The site on this target, a dinitrogenase iron-molybdenum cofactor biosynthesis domain-containing protein from Methanobacterium, poses a mixed chemical problem. A helix with exposed hydrophobic side chains lies between an acidic loop and a glycine-rich one, so a binder has to cover nonpolar surface while accommodating the charges and backbone groups around it.

Target sequence: MGDDQIKNILFPTEDEMGLNSPICPHFGKTPYLTLLKVEDDIIMDLKVFETQGRHAGGHATAAEVVLINDGDVVICGNLGGKAVEILGNGGVQVFSGANGTVSQAFHQWKNEDLKPGSLEPCTEGHH

Starting nanobody (VHH): QVQLQESGGGLEQAGDSLRLSCAASGLTLSDYSMGWFRQAPGKEREFVAYIRYNKGSTYYTNSVKGRFTISRDNAKNTVYLQMNSLKPEDTAVYYCARKDPDIPITSFSEFAYWGQGTQVTVSS

Here is the predicted structure of the unmutated complex.
């Protein structure tokens, strides 16, 4: 598949420390997104950018930011049903249950240790 | 240099359809993710539709979902916006824009290169 060659993988993160950034547990309220450009499981590039703010028009949600940056995969802790719907409609694969740093979550994903898909968004205590 | 040009705007009645075109010269549009945006008088420019460069995945703002379709014709090097079931609130100048593939963005307003715009007016 064409997807196997290059993937844009996005992580909601608490800060801008790259591979060492902790995964933000709340995707929709993440202060940062960390983008890994990966080719054949090798990290080719890393970029970090702020997703919370009102510095520009067109108020994009975190899920929309993933889409407009051509995200292929989101690796996160938890995300809401609205984000699952937006990402799924845009063809983005979502893997939940990640914790630790970007580096640790990326390793979990490479080892197939994360739950795939948007079938079961987070159901714990979200009221 | 500016290389995007919108066309196809005009005066329509509510319920009508209209197709906008965004043509390029000097670059291959299929290499870029593209967006359509609109700006009504006195308002900020807003996102309308997006098409991804390699997979053709699309995304729409909620107010046009199900009515508007973004598409691409690689042979004509053109991106289209098909607008069905037009409403007076669709009245705006419509712009196409391309995304810089190397620069992450956090707002739809950060697309790199913009066309000059085409006016769409929808009367009730």

Every structure and binding outcome described here is computed, and none is measured. Residues are numbered sequentially along each chain, without an antibody numbering scheme. Each step modifies the best design so far, called the reference, and is compared with it.

## Step 1: R52E

The CDR2 swap R52E is predicted to weaken binding. The binder's Arg52 forms a salt bridge with target Asp72 and hydrogen bonds to the backbone of Asp70 and Gly71. Glutamate gives these up and puts a negative charge beside both aspartates, so lost bonds and repulsion probably both contribute. Arg52 stays.

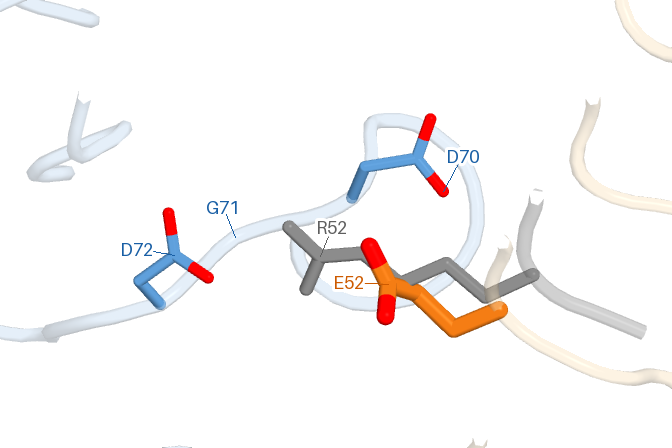
R52E beside target Asp70, Gly71 and Asp72, with the old side chain in gray, the new one in orange and target residues in blue. Here and below, any dashes link polar atoms that lie close in one sampled model; only those that persist from model to model count as bonds in the text.

## Step 2: K55R

With K55R, also in CDR2, predicted affinity is essentially unchanged. Arginine keeps the lysine's salt bridge to target Asp72 and adds a hydrogen bond to the backbone of target Gly91. Either positive side chain seems to serve, and the reference keeps Lys55.

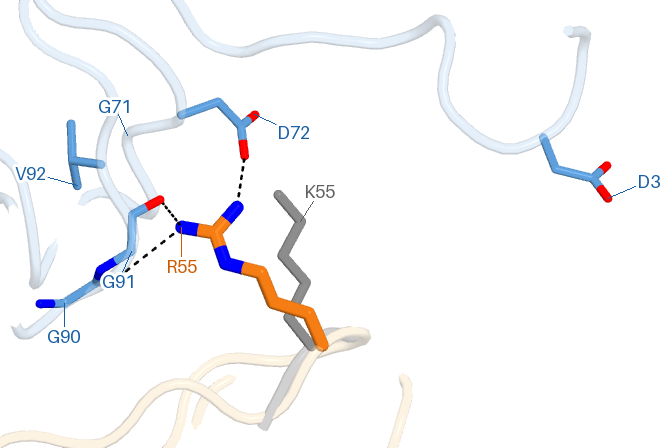
K55R with nearby target residues, including Asp72 and Gly91.

## Step 3: R52H and S57Y

Combining R52H and S57Y in CDR2 gives a far poorer predicted binder. The variant cannot be placed reliably on the target, so its contacts are unknown. Histidine is shorter than arginine and mostly neutral, which may cost the bonds to the acidic loop. Tyrosine adds bulk where binder Ser57 only grazes target Gly90. The effects cannot be separated, and both swaps are dropped.

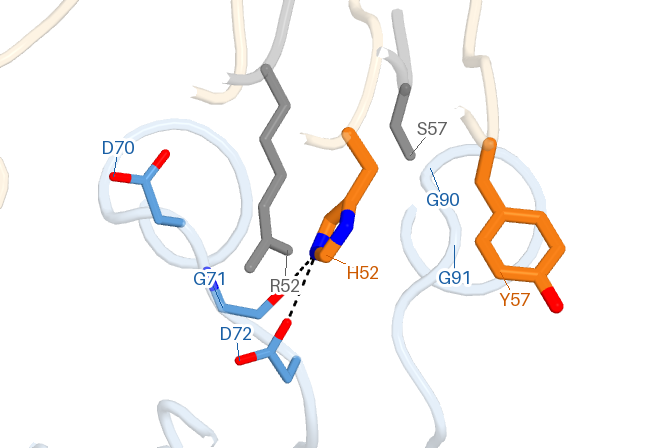
R52H and S57Y with target Asp70, Gly71, Asp72, Gly90 and Gly91.

## Step 4: I103T

In CDR3, I103T leaves predicted affinity about where it was. Isoleucine and threonine alike make only glancing contact with target Asn69, which suggests that this side chain contributes little. The starting design remains the reference.

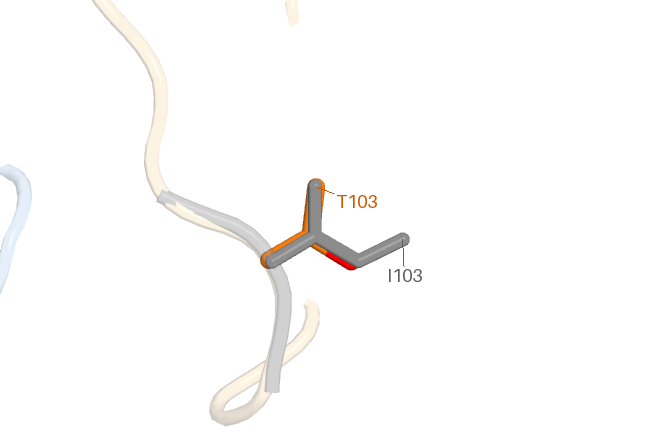
I103T, with no target residue near enough to be drawn.

## Step 5: I105V and S107D

The CDR3 pair I105V and S107D is expected to enhance affinity. Valine does what isoleucine did, resting against target Ile68 while its backbone bonds to Asn69. At binder position 107, serine's hydrogen bond to the backbone of target Gly57 gives way to an aspartate that lies against His59 and bonds to the backbone of Ala60. Binder Phe111 also settles against target Ile68 as binder Lys99 eases away.

A carboxylate is a good partner for an exposed backbone NH, a plausible source of the gain, although neither swap is tested alone. This variant becomes the reference.

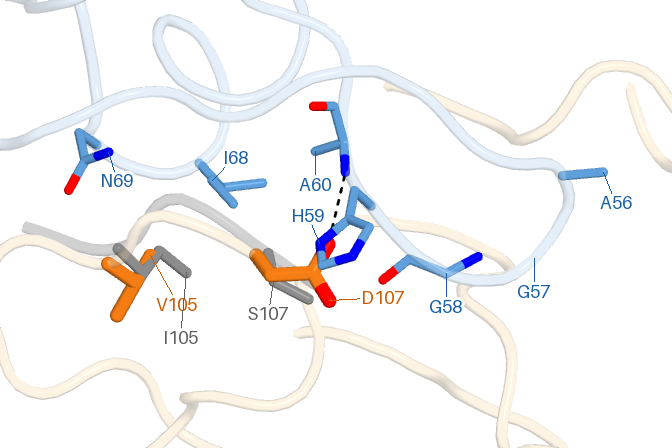
S107D and I105V with target Ala56 through Ala60, Ile68 and Asn69.

## Step 6: Y59D and D102Y

When Y59D in CDR2 accompanies D102Y in CDR3, predicted affinity decreases sharply. No dependable model of the complex emerges. In the reference, binder Tyr59 hydrogen bonds to target Glu64 and covers Leu67 and Ile86, whereas binder Asp102 hardly reaches target Lys47. Removing the ring and placing an acid near Glu64 is a likely cause, but D102Y may share the blame. Neither is kept.

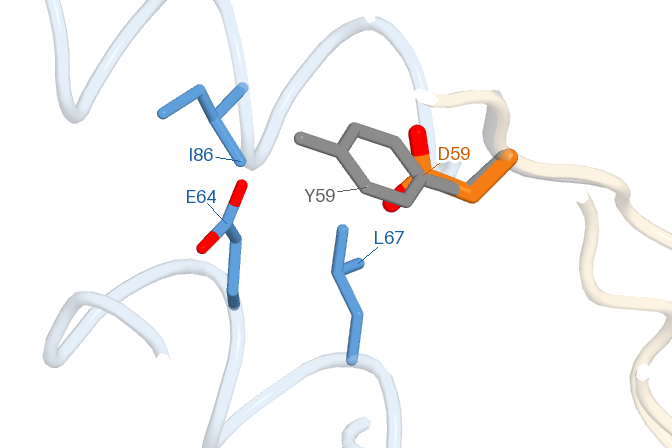
Y59D overlaid on the earlier design's pose, with target Glu64, Leu67 and Ile86.

## Step 7: Y53H and Y59A

Replacing two CDR2 tyrosines through Y53H and Y59A is expected to reduce affinity. Binder His53 only brushes target Asp70, against which the tyrosine rested. Binder Ala59 loses the hydrogen bond to target Glu64 and the close fit with Leu67 and Ile86. Both smaller side chains cover less of the target, and a new contact between binder Asn54 and target Asp3 apparently cannot compensate. The reference stands.

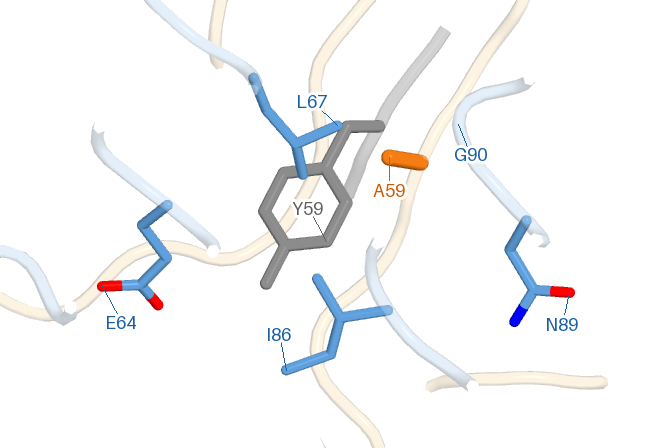
Y59A with target Glu64, Leu67, Ile86, Asn89 and Gly90.

## Step 8: S33N and T106M

The variant with S33N in CDR1 and T106M in CDR3 is a poorer predicted binder. Asparagine preserves serine's hydrogen bond to target Asp70, while methionine lies against target Glu50 instead of Phe49. Elsewhere, binder Phe108 loses target Ala60, although binder Arg52 gains a salt bridge to target Asp70 and binder Lys99 regains target Ile68. The longer side chain at 106 may disturb how CDR3 sits, but S33N cannot be excluded. Both are set aside.

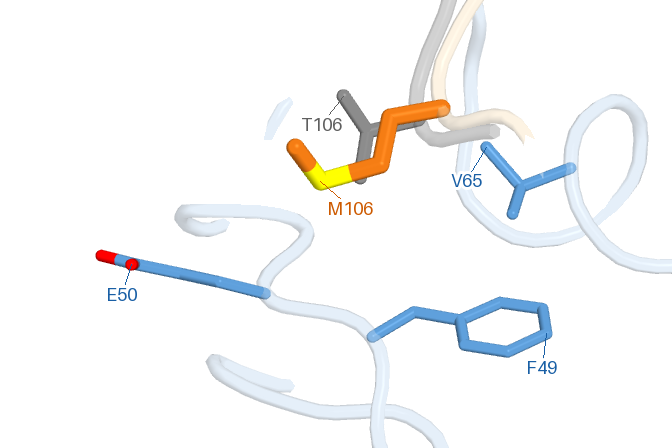
T106M with target Phe49, Glu50 and Val65.

## Step 9: K99Q and T106Y

Together, the CDR3 swaps K99Q and T106Y are predicted to weaken binding greatly. The modelled complex is too uncertain to read contacts from. Glutamine removes a positive charge near an acidic surface, though binder Lys99 only skims target Ile68 and Asn69. Tyrosine may be too bulky where threonine meets target Phe49. Either could matter, and neither is carried forward.

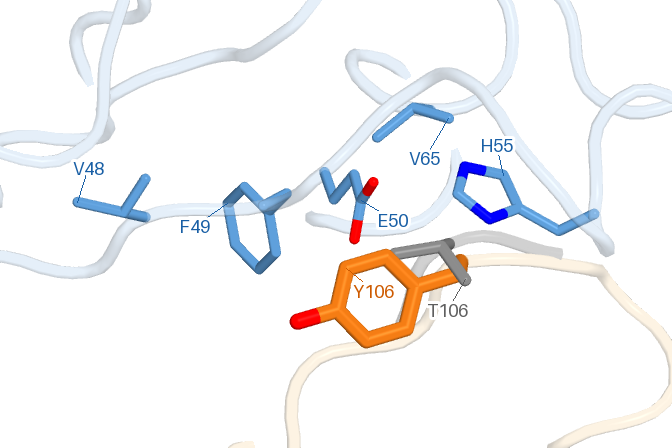
T106Y among target Val48, Phe49, Glu50, His55 and Val65.

## Step 10: K99R

On its own, K99R makes no clear difference to predicted affinity. The arginine reaches further than lysine, bonding to the backbone of target Ile68 and forming a salt bridge with Asp70. Binder Glu44 also gains a hydrogen bond to target His59. These contacts look favorable and do not explain the flat result. Lys99 remains in the reference.

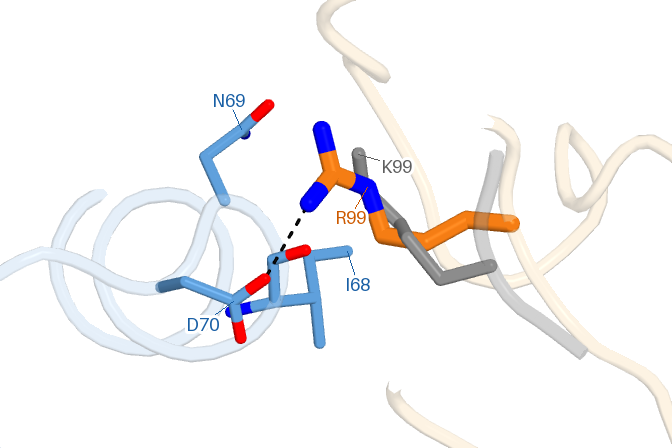
K99R with target Ile68, Asn69 and Asp70.

## Step 11: S57F, Y59M and K99R

With S57F, Y59M and K99R combined, predicted affinity increases. Where binder Ser57 scarcely met the target, phenylalanine lies across target Leu67, Asn89 and Gly90. Binder Met59 keeps target Leu67 but gives up the tyrosine's contacts with Glu64 and Ile86. Binder Arg99 again bonds to target Ile68 and Asp70, and it presses against Ile68 as binder Phe111 loses that contact.

Since K99R alone changes little, the gain probably depends on the CDR2 swaps, perhaps through hydrophobic cover around target Leu67. Their separate shares, and any cooperation with the arginine, are unresolved. All three enter the new reference.

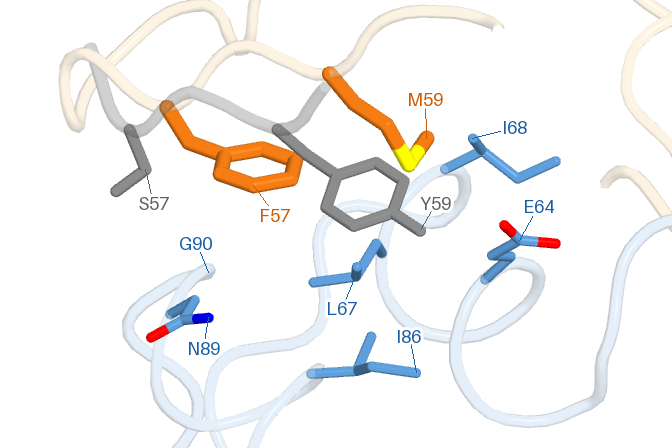
Y59M and S57F with target Glu64, Leu67, Ile68, Ile86, Asn89 and Gly90.

## Step 12: Y53Q, F57I and D102G

The triple swap Y53Q, F57I and D102G is expected to reduce affinity. Binder Gln53 leaves target Asp70 and only grazes Asp3. Binder Ile57 holds target Gly90 but loses Leu67 and Asn89, while binder position 102 stays at the fringe of target Lys47. The contacts point to the two missing aromatic rings, without showing which matters more. The reference is unchanged.

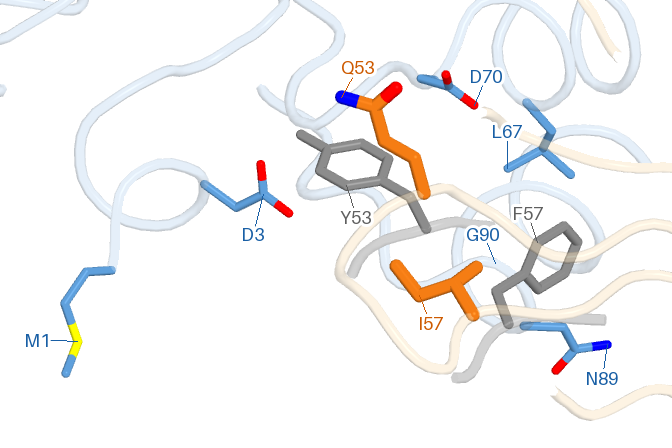
F57I and Y53Q with target residues including Asp3, Leu67, Asp70, Asn89 and Gly90.

## Step 13: T106A and D107Q

Pairing T106A with D107Q in CDR3 yields a comparable predicted binder. Alanine makes only light contact with target Phe49, Glu50 and Val65. Glutamine loses the aspartate's bond to the backbone of target Ala60 and its close fit against His59. Either these contacts matter little or the swaps offset each other. The pair is not adopted.

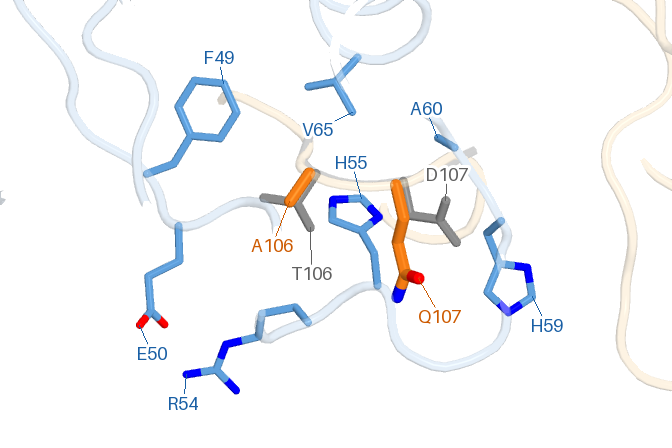
D107Q and T106A with target residues including Phe49, Glu50, His59, Ala60 and Val65.

## Step 14: Y53W

Predicted affinity decreases with the single CDR2 swap Y53W. Despite its size, tryptophan makes less contact with target Asp70 than tyrosine does. Binder Tyr50 also loses its hydrogen bond and close contact with target Ile68, and binder Phe108 loses target Ala60. The larger ring seems to unsettle the wider interface, so aromatic character alone appears insufficient here. Tyr53 stays.

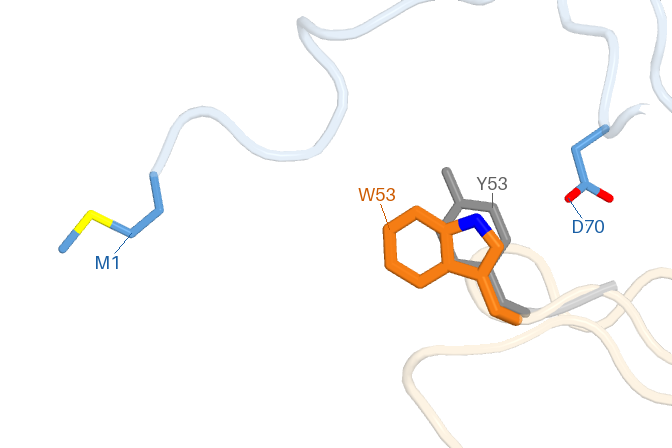
Y53W with target Met1 and Asp70.

## Step 15: M59P, V105D and D107E

Introducing M59P in CDR2 with V105D and D107E in CDR3 produces a much poorer predicted binder. It has no trustworthy placement on the target, so any explanation rests on the old contacts. Proline could distort the backbone where methionine meets target Leu67. Aspartate puts a charge where valine rests on hydrophobic target Ile68, and glutamate may overreach the backbone of target Ala60. No swap can be singled out, and all are discarded.

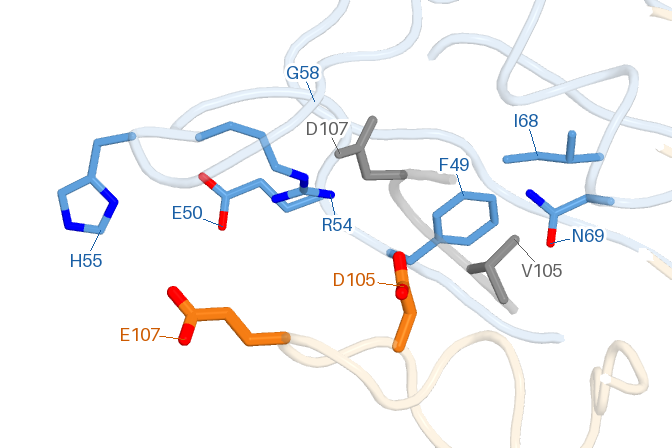
V105D and D107E overlaid on the earlier design's pose, with target residues including Phe49, Glu50, Gly58, Ile68 and Asn69.

## Step 16: T106A

By itself, T106A is predicted to strengthen binding. Alanine gives up threonine's close contact with target Phe49, but its neighbors gain. Binder Asp107 now meets target Gly58 and bonds to the backbone of His59, and binder Phe108 also reaches that histidine. A smaller side chain probably lets CDR3 settle against the glycine-rich loop, in keeping with the poorer predictions for variants carrying methionine or tyrosine here.

This variant differs from that of step 13 only in retaining Asp107, which suggests that D107Q cancels the benefit there. T106A joins the reference.

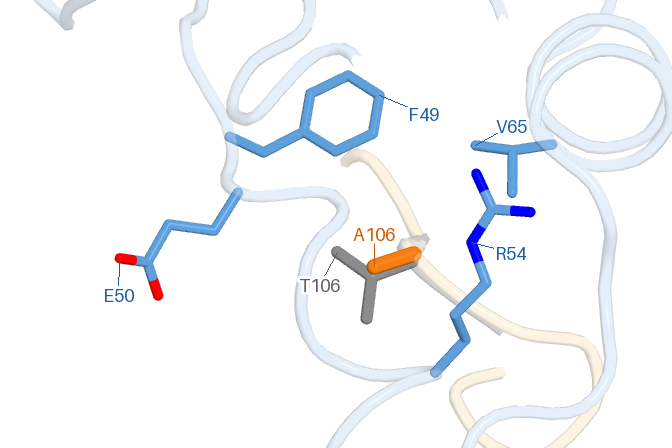
T106A with target Phe49, Glu50, Arg54 and Val65.

## The resulting design and what the site favors

The best design overall carries S57F, Y59M, K99R, I105V, T106A and S107D. It is a far better predicted binder than the starting nanobody, and its interface is modelled with confidence.

Final sequence: QVQLQESGGGLEQAGDSLRLSCAASGLTLSDYSMGWFRQAPGKEREFVAYIRYNKGFTMYTNSVKGRFTISRDNAKNTVYLQMNSLKPEDTAVYYCARRDPDIPVADFSEFAYWGQGTQVTVSS

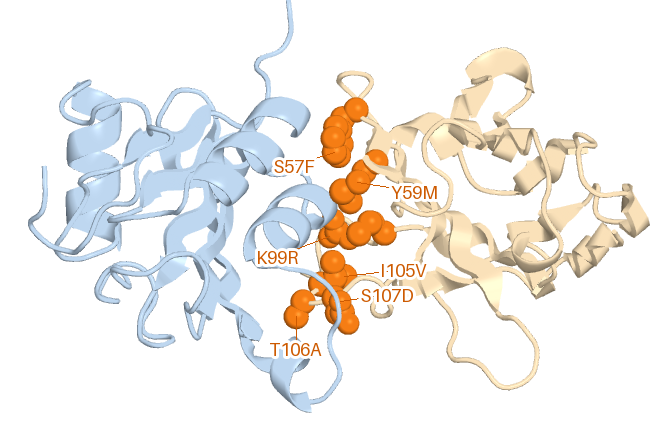
The whole final complex, with the target in pale blue, the binder in pale orange and side chains that differ from the start as orange spheres.

At the target's acidic loop, Asp70 to Asp72, the predictions favor positive charge and hydrogen bond donors. The binder supplies Arg52, lysine or arginine at 55, and the hydroxyls of Ser33 and Tyr50. Arg99 joins them, though it brings no clear gain alone. Tyrosine is preferred to tryptophan at binder position 53, and variants that include histidine or glutamine there also fare worse.

Over the target's helix, the predictions favor nonpolar cover. Binder Phe57 and Met59 lie on target Leu67, while binder Tyr50, Val105, Phe108 and Phe111 surround target Ile68. At the glycine-rich loop, the favored binder arrangement is a small residue at 106 followed by an aspartate that bonds to the backbone of target His59 and Ala60.

The clearest things to avoid in the binder are an acid at 52 and an oversized ring at 53, each predicted to weaken binding by itself, and glutamine in place of Asp107 next to Ala106. On the less certain evidence of combined swaps, the predictions also disfavor histidine at 52, bulk at 106, an acid at 105, and aspartate, alanine or proline at 59.